Mutating a nanobody against a VgrG3-like domain

The target was the type VI secretion system spike protein VgrG3-like C-terminal domain-containing protein from Sphingomonas sp. Leaf242.

Target sequence: MVYETGYRPGQEAQAAAVVSSGRGDPGGVSYGAYQLASSAKGGRQVQAFLRADGTRWGARFGHENPALPHGAFEQMWKTIAAESPIVFFEAQHDYIARTHFNPVVSYVRNVTKVDLTSFSRTVQNVVWSMGVQHGRAPKLVAQAVQQVGPPPEGDRRDYERTLINTLYDIREAYVDKNGLGRLKKRYRSERQVALQQLG

Starting nanobody, numbered sequentially along the chain: EVQLVESGGGLVQPGGSLRLSCAASGYIFSLLDMGWYRQAPGKGREFVAAITNNGITDYADSVKGRFTISRDNSKNTVYLQMNSLRAEDTAVYYCAALRLLLGIKEYWGQGTQVTVSS

Predicted starting complex, target first:
């Protein structure tokens, strides 16, 4: 499992149960470790989760409205998280992998012919981080792969180092352009950690 | 919803020290990046210090060596220890949080006044 969320071991159960109040949030009441939105503006993510990776629990919610704070939907969410915290967290994580990581992999394969899952865990963790933070991650990652070119058939370490640097150059430019320039220093630190992990 | 409440501001002489606190609620605190910003009268809000969810710190050049950001995840609190205060540090200090999952979301506190006056 690829983890870029910062959860420490043992925090999964607590995270799976979290429900926001929704006050002042365009996503409305938000559910679980990834704060799945209930509102139309937020994409009705919790509803989509319960029709997909969370389908084993979907019937238990009946017709209860997830957008209502402190209602029966919230109580059922917390009940399920208490009953099966690890399984419920894993379902939430699987939903995010399918909706935020896998589309990046698929898009990059389609436009560059490069399979991101063939790279090191270090590269995949960077891609995961981009996927969950940036809506434009597929295009940003594809841009990086296009700039670096195709990977060699043999030892890829130098290629992966170049790719990580390129991914972070693009991330920094993107957040700067979008008024989030304060994230550049976080990304510079993350870049150095990733390069160290790669060796 | 993340809610942030600052405290610890006040009046202090040049060269003095203050410790600001910011209590967070409404989200798992250990998943938030936390920071401090300040706004002097007639100026824009400027970055002071940040600490990531896993403890990596960053500081504005103007405060390096004088200010220290820290966090206590058991108390859902971030701190700013301000030493060797100068008149130019006078500002309203704002606590900020970043949620980085499923998009980037910013949250702000109400601010606490720090006044450095001889």
């Amino acid at each position: 499992m690829v983890y870029e969320t910062g959860y420490r071991p043992g925090q999964e159960a607590q995270a799976a149960a979290v429900v926001s109040s929704g006050r002042g949030d365009p996503g409305g009441v938000s559910y679980g470790a990834y704060q799945l939105a209930s509102s139309a503006k937020g994409g009705r993510q919790v509803q989509a989760f319960l029709r997909a990776d969370g389908t084993r629990w979907g019937a238990r919610f009946g017709h209860e409205n997830p957008a209502l704070p402190h209602g029966a939907f919230e109580q059922m969410w917390k009940t399920i998280a208490a009953e099966s915290p690890i399984v419920f967290f894993e379902a939430q994580h699987d939903y995010i992998a399918r909706t935020h990581f896998n589309p990046v992999v698929s898009y990059v394969r389609n436009v560059t012919k490069v399979d991101l899952t063939s790279f090191s865990r270090t590269v995949q963790n960077v891609v995961w981080s981009m996927g969950v933070q940036h809506g434009r991650a597929p295009k940003l990652v594809a841009q990086a792969v296009q700039q670096v070119g195709p990977p060699p058939e043999g030892d890829r370490r130098d290629y992966e180092r170049t790719l990580i640097n390129t991914l972070y150059d693009i991330r920094e430019a993107y957040v700067d352009k979008n008024g989030l320039g304060r994230l550049k220093k976080r990304y510079r630190s993350e870049r150095q950690v990733a390069l160290q992990q790669l060796g | 919803e993340v809610q942030l409440v600052e405290s610890g501001g006040g009046l202090v002489q040049p060269g003095g020290s203050l410790r600001l606190s910011c209590a967070a609620s409404g989200y798992i605190f250990s998943l938030l990046d936390m920071g401090w910003y300040r706004q002097a009268p007639g100026k824009g809000r400027e970055f002071v210090a940040a600490i990531t969810n896993n403890g990596i710190t960053d500081y504005a050049d103007s405060v390096k060596g004088r200010f220290t950001i820290s966090r206590d995840n058991s108390k859902n609190t971030v701190y700013l220890q301000m030493n060797s205060l100068r008149a130019e540090d006078t500002a309203v200090y704002y606590c900020a949080a970043l949620r980085l999952l499923l998009g980037i979301k910013e949250y702000w506190g109400q601010g606490t006044q720090v006044t450095v006056s001889s």

Every structure and every verdict on binding came from computation rather than measurement.

Round 1. The L98Y/L100R change was predicted to hurt binding severely. In the binder's CDR3 loop, L98 had rested against target R182 and L183, and L100 against target Q133, L183 and R186. The mutant could not be placed reliably on the target. Crowding by tyrosine or repulsion between arginines may have been responsible, and the starting sequence remained the working design.

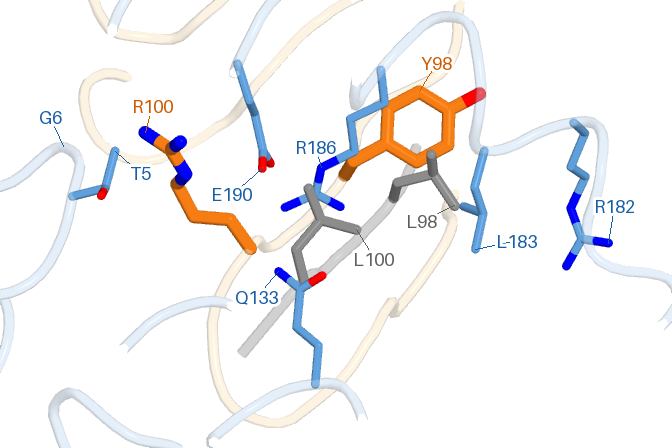
L98Y/L100R near target Q133, R182, L183 and R186, with old side chains in gray, new ones in orange and target residues in blue. Here and below, any dashes link polar atoms that lie close in one sampled model; only those that persist from model to model count as bonds in the text.

Round 2. With I104L, the binder was expected to be looser than the working design. The CDR3 isoleucine had touched target L180 and L183. Leucine kept both and added target Q133, while binder K105 gained a salt bridge to target D25. These contacts did not explain the decline, though isoleucine's branching may fit better. I104 stayed.

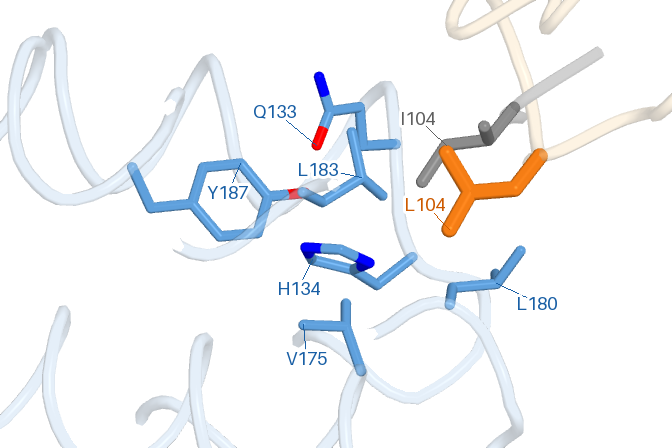
I104L beside target Q133, L180 and L183.

Round 3. When I28A was examined, predicted binding was enhanced. The CDR1 isoleucine had contacted target A15 and V18, whereas alanine reached only V18. Elsewhere, binder E106 gained contact with target L180. A smaller side chain may have let the loop settle more comfortably, and I28A entered the working design.

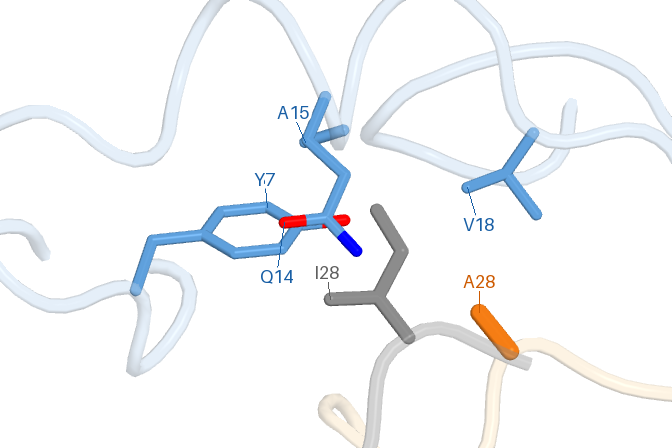
I28A beside target A15 and V18.

Round 4. Evaluation of N54Y/E106Q gave a binder modelled as tighter than the working design. In CDR2, N54 had only grazed target G6 and R8; tyrosine lay against target R186 and hydrogen-bonded to its backbone. In CDR3, glutamine gave up E106's contact with target L180 and salt bridge to target R182. The backbones of binder A28 and T57 gained hydrogen bonds to target Q35 and K185, respectively, although binder L31 and R99 lost contacts. The gains apparently outweighed the losses, but neither mutation could be credited alone. Both were carried forward.

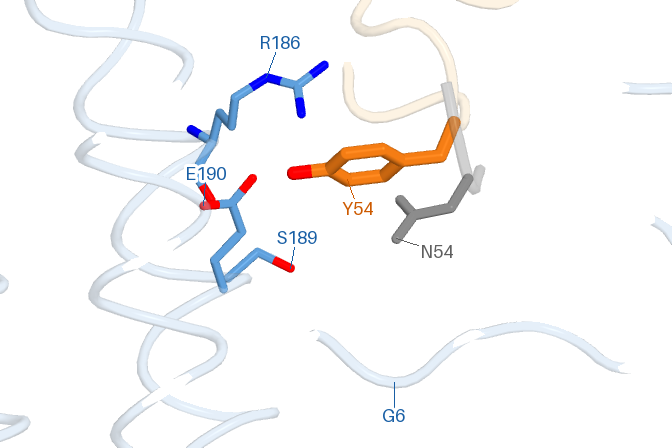
N54Y with target G6, R186, S189 and E190.

Round 5. The Y27W/I56K change greatly harmed computed binding. Tryptophan in CDR1 kept the tyrosine's contact with target Q35 and added target D25. In CDR2, lysine exchanged isoleucine's packing against target K185 for a hydrogen bond to target S189. Binder A28 and T57 lost backbone hydrogen bonds, suggesting that the larger ring, the positive charge near K185, or both had unsettled the loops. Neither mutation was kept.

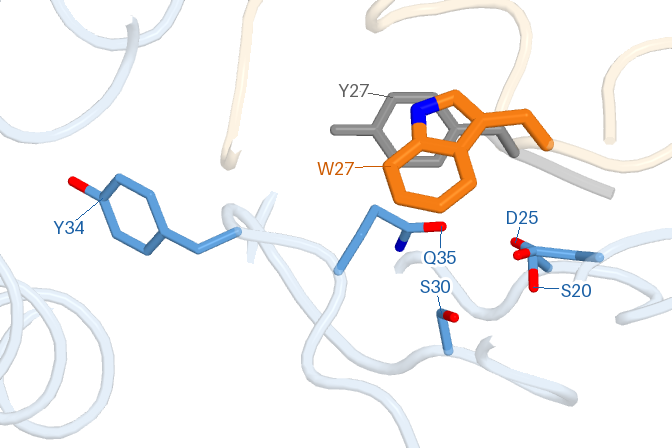
Y27W among target S20, D25, Y34 and Q35.

Round 6. The S30F variant was predicted to bind more loosely than the working design. Binder S30 had no lasting partner, while phenylalanine reached target Y7 and V18. However, the backbone of binder A28 lost its hydrogen bond to target Q35. The added hydrophobic contact may have come at the expense of CDR1's alignment, and serine was retained.

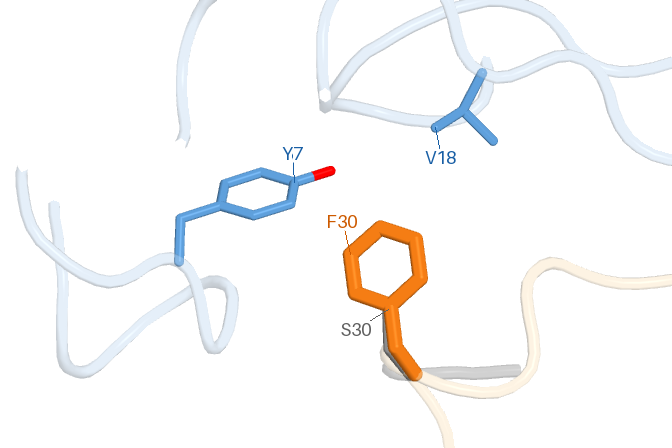
S30F beside target Y7 and V18.

Round 7. T57Q/L102H was examined next, and modelled binding was sharply diminished. Binder position 57 lost its backbone hydrogen bond to target K185. In CDR3, L102 had nestled against target I96 and H100; histidine instead hydrogen-bonded to target H100 and the backbone of target Y34, preserving the main-chain bond to target V132. Binder A28 also lost its backbone bonds. Polar contacts may have been a poor substitute for leucine's packing, but the two mutations were not separated, and both were dropped.

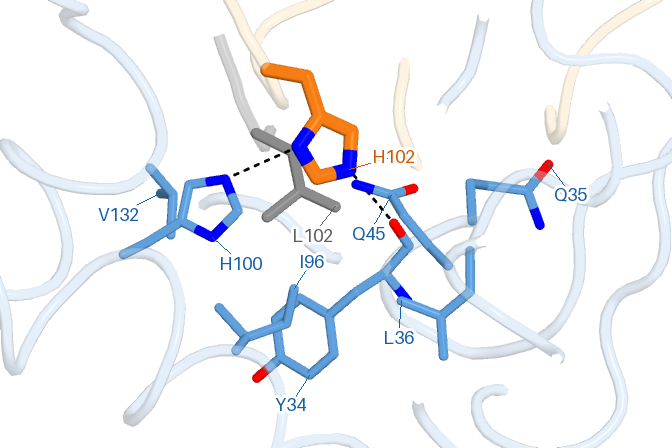
L102H among target Y34, I96, H100 and V132.

Round 8. Evaluation of N53Q gave a binder predicted to be about as tight as the working design. Both amides hydrogen-bonded from CDR2 to target R186, and the longer glutamine also leaned against it. The preserved bond plausibly explained the similar result, and N53 stayed.

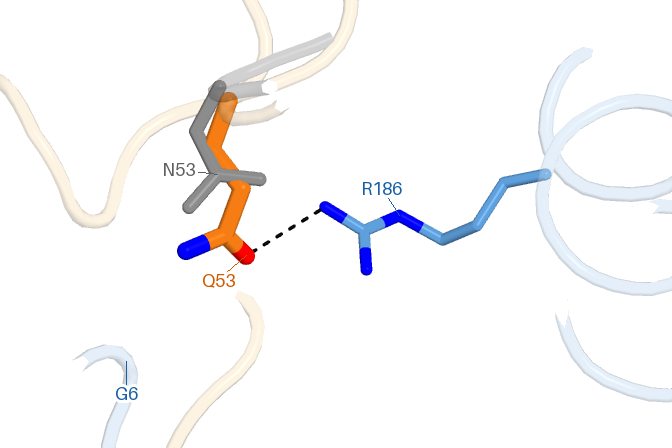
N53Q with target G6 and R186.

Round 9. The Y27S change was computed to hurt binding badly. The tyrosine had lain against target Q35, whereas serine merely brushed target S20. Binder A28 lost its backbone hydrogen bonds to both residues, and new contacts from binder E1 and R99 did not compensate. Tyrosine seemed to brace CDR1 against this surface, and it was retained.

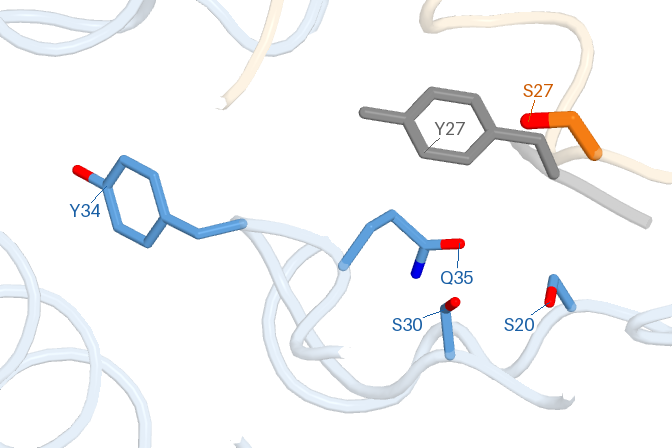
Y27S with target S20, S30, Y34 and Q35.

Round 10. With T52D, the binder was expected to be tighter than the working design. The CDR2 threonine had pressed against target R186, which aspartate scarcely reached. Binder G26 gained a backbone hydrogen bond to target S30, while binder L98 lost contact with target R182. Direct contacts offered little explanation, though a negative charge may suit the basic stretch of target R182, K185 and R186 even without a salt bridge. T52D joined the working design.

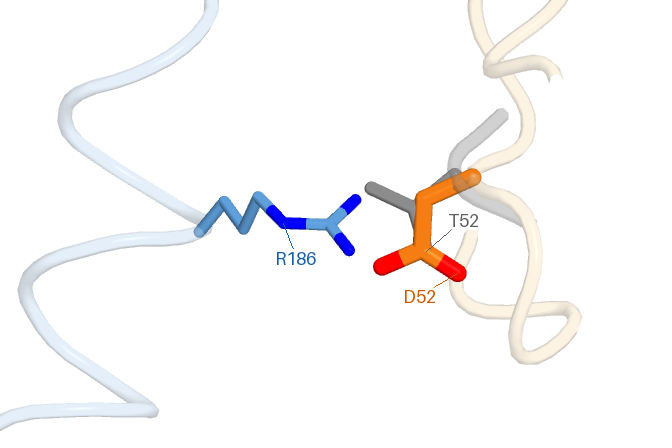
T52D beside target R186.

Round 11. When G26R/A28T was examined, predicted binding fell steeply. The backbone of binder G26 had hydrogen-bonded to target S21 and S30; arginine instead lay along target G22, R23 and G24, bonding to the R23 backbone. Threonine touched target V18 and hydrogen-bonded to target Q35, replacing A28's backbone bonds to target S20 and Q35. Larger side chains probably obstructed the close approach of the CDR1 main chain, and the pair was discarded.

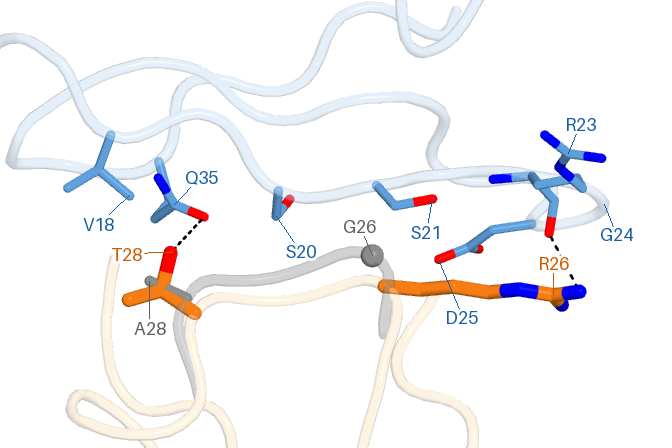
G26R/A28T with target V18, S20, S21, R23 and Q35.

Round 12. Evaluation of Y54R/I104T gave a binder modelled as far looser than the working design. By then binder Y54 only skimmed target G6 and R186, but binder I104 sat against target Q133, L180 and L183 and shared a backbone hydrogen bond with Q133. No dependable arrangement emerged for the mutant. Lost hydrophobic surface or added positive charge near R186 could have contributed, and neither mutation was adopted.

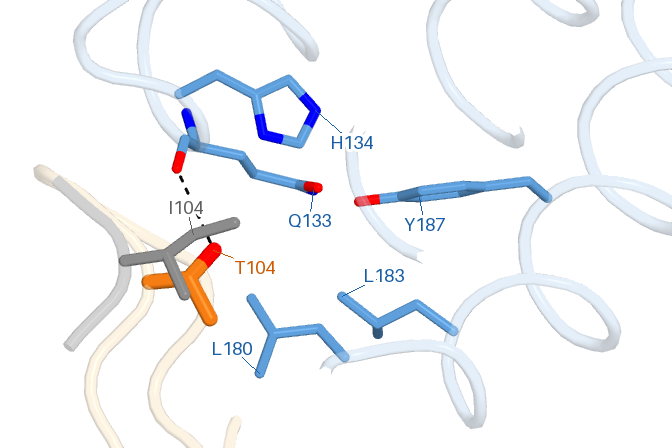
I104T among target Q133, L180, L183 and Y187.

Round 13. The L98D change strongly impaired predicted binding. Aspartate kept leucine's contact with target L183 and formed a salt bridge to target R182. Yet the binder shifted, and its Q3 and G26 lost their hydrogen bonds to the target. The salt bridge apparently could not repay that disruption or the cost of placing a charge against a leucine. L98 stayed.

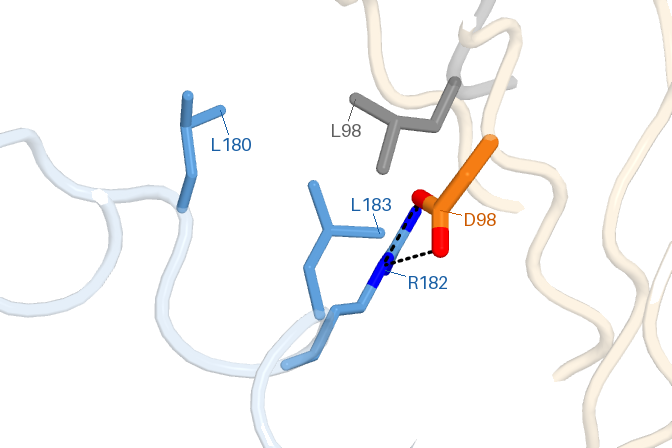
L98D beside target L180, R182 and L183.

Round 14. The Y27F variant was expected to bind much more loosely than the working design. Phenylalanine still met target Q35, but hydrogen bonds vanished between binder Q3 and target R23, and between binder G26 and target S21 and S30. Only a hydroxyl had been removed, so that group may help position the segment, although no direct contact showed how. The mutation was not kept.

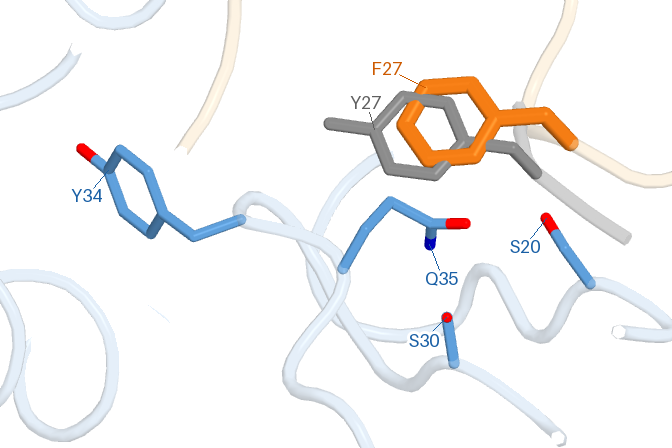
Y27F with target S20, S30, Y34 and Q35.

Round 15. When Y27R was examined, computed binding was greatly diminished. Arginine lost the packing against target Q35 and made only glancing contact with target V19, while binder Q3 and G26 again lost their hydrogen bonds. A flexible, charged chain seemingly could not supply tyrosine's support, and the working design was unchanged.

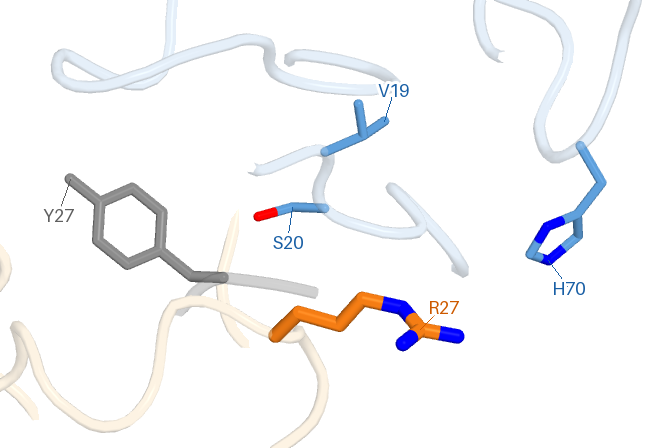
Y27R near target V19, S20 and H70, with the old binder laid onto the new pose.

The best design overall carried I28A/T52D/N54Y/E106Q. It was predicted to bind far better than the starting nanobody, and its interface was modelled with confidence.

Final sequence: EVQLVESGGGLVQPGGSLRLSCAASGYAFSLLDMGWYRQAPGKGREFVAAIDNYGITDYADSVKGRFTISRDNSKNTVYLQMNSLRAEDTAVYYCAALRLLLGIKQYWGQGTQVTVSS

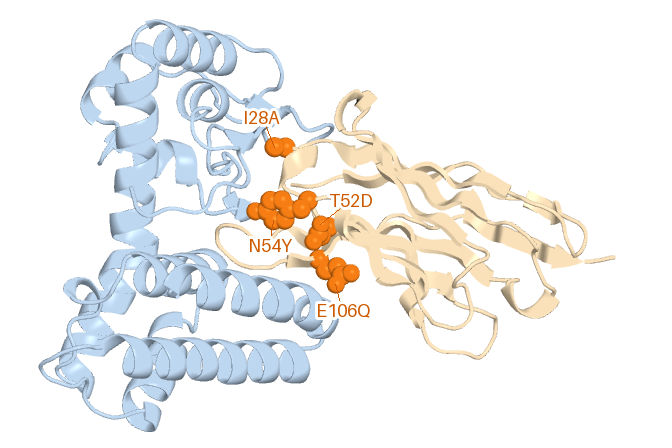
The final complex, with the target in pale blue, the binder in pale orange and side chains that differ from the start as orange spheres.

In CDR1, the predictions favored small residues on either side of a tyrosine. Binder G26 and A28 offered their backbones to target S20, S21, S30 and Q35, while Y27 rested on Q35. No replacement tried at 27 matched tyrosine, even phenylalanine, and an aromatic ring at 30 was unfavorable.

In CDR3, they favored aliphatic side chains: binder L98, L100 and I104 around target L183, L101 against target Y34, and L102 against target I96 and H100. Backbone bonds from binder positions 102 to 104 tied this loop to target V132 and Q133.

Around target R186, the favored binder residues were acidic or neutral. D33 formed a salt bridge, an amide at 53 supplied a hydrogen bond, and D52 lay nearby. Y54 and Q106 were supported only as a pair. The predictions argued against charged or polar replacements in the hydrophobic part of CDR3, and every variant that added a positive charge fared poorly, though most carried a second mutation. They also disfavored new side-chain contacts gained at the cost of CDR1's backbone hydrogen bonds.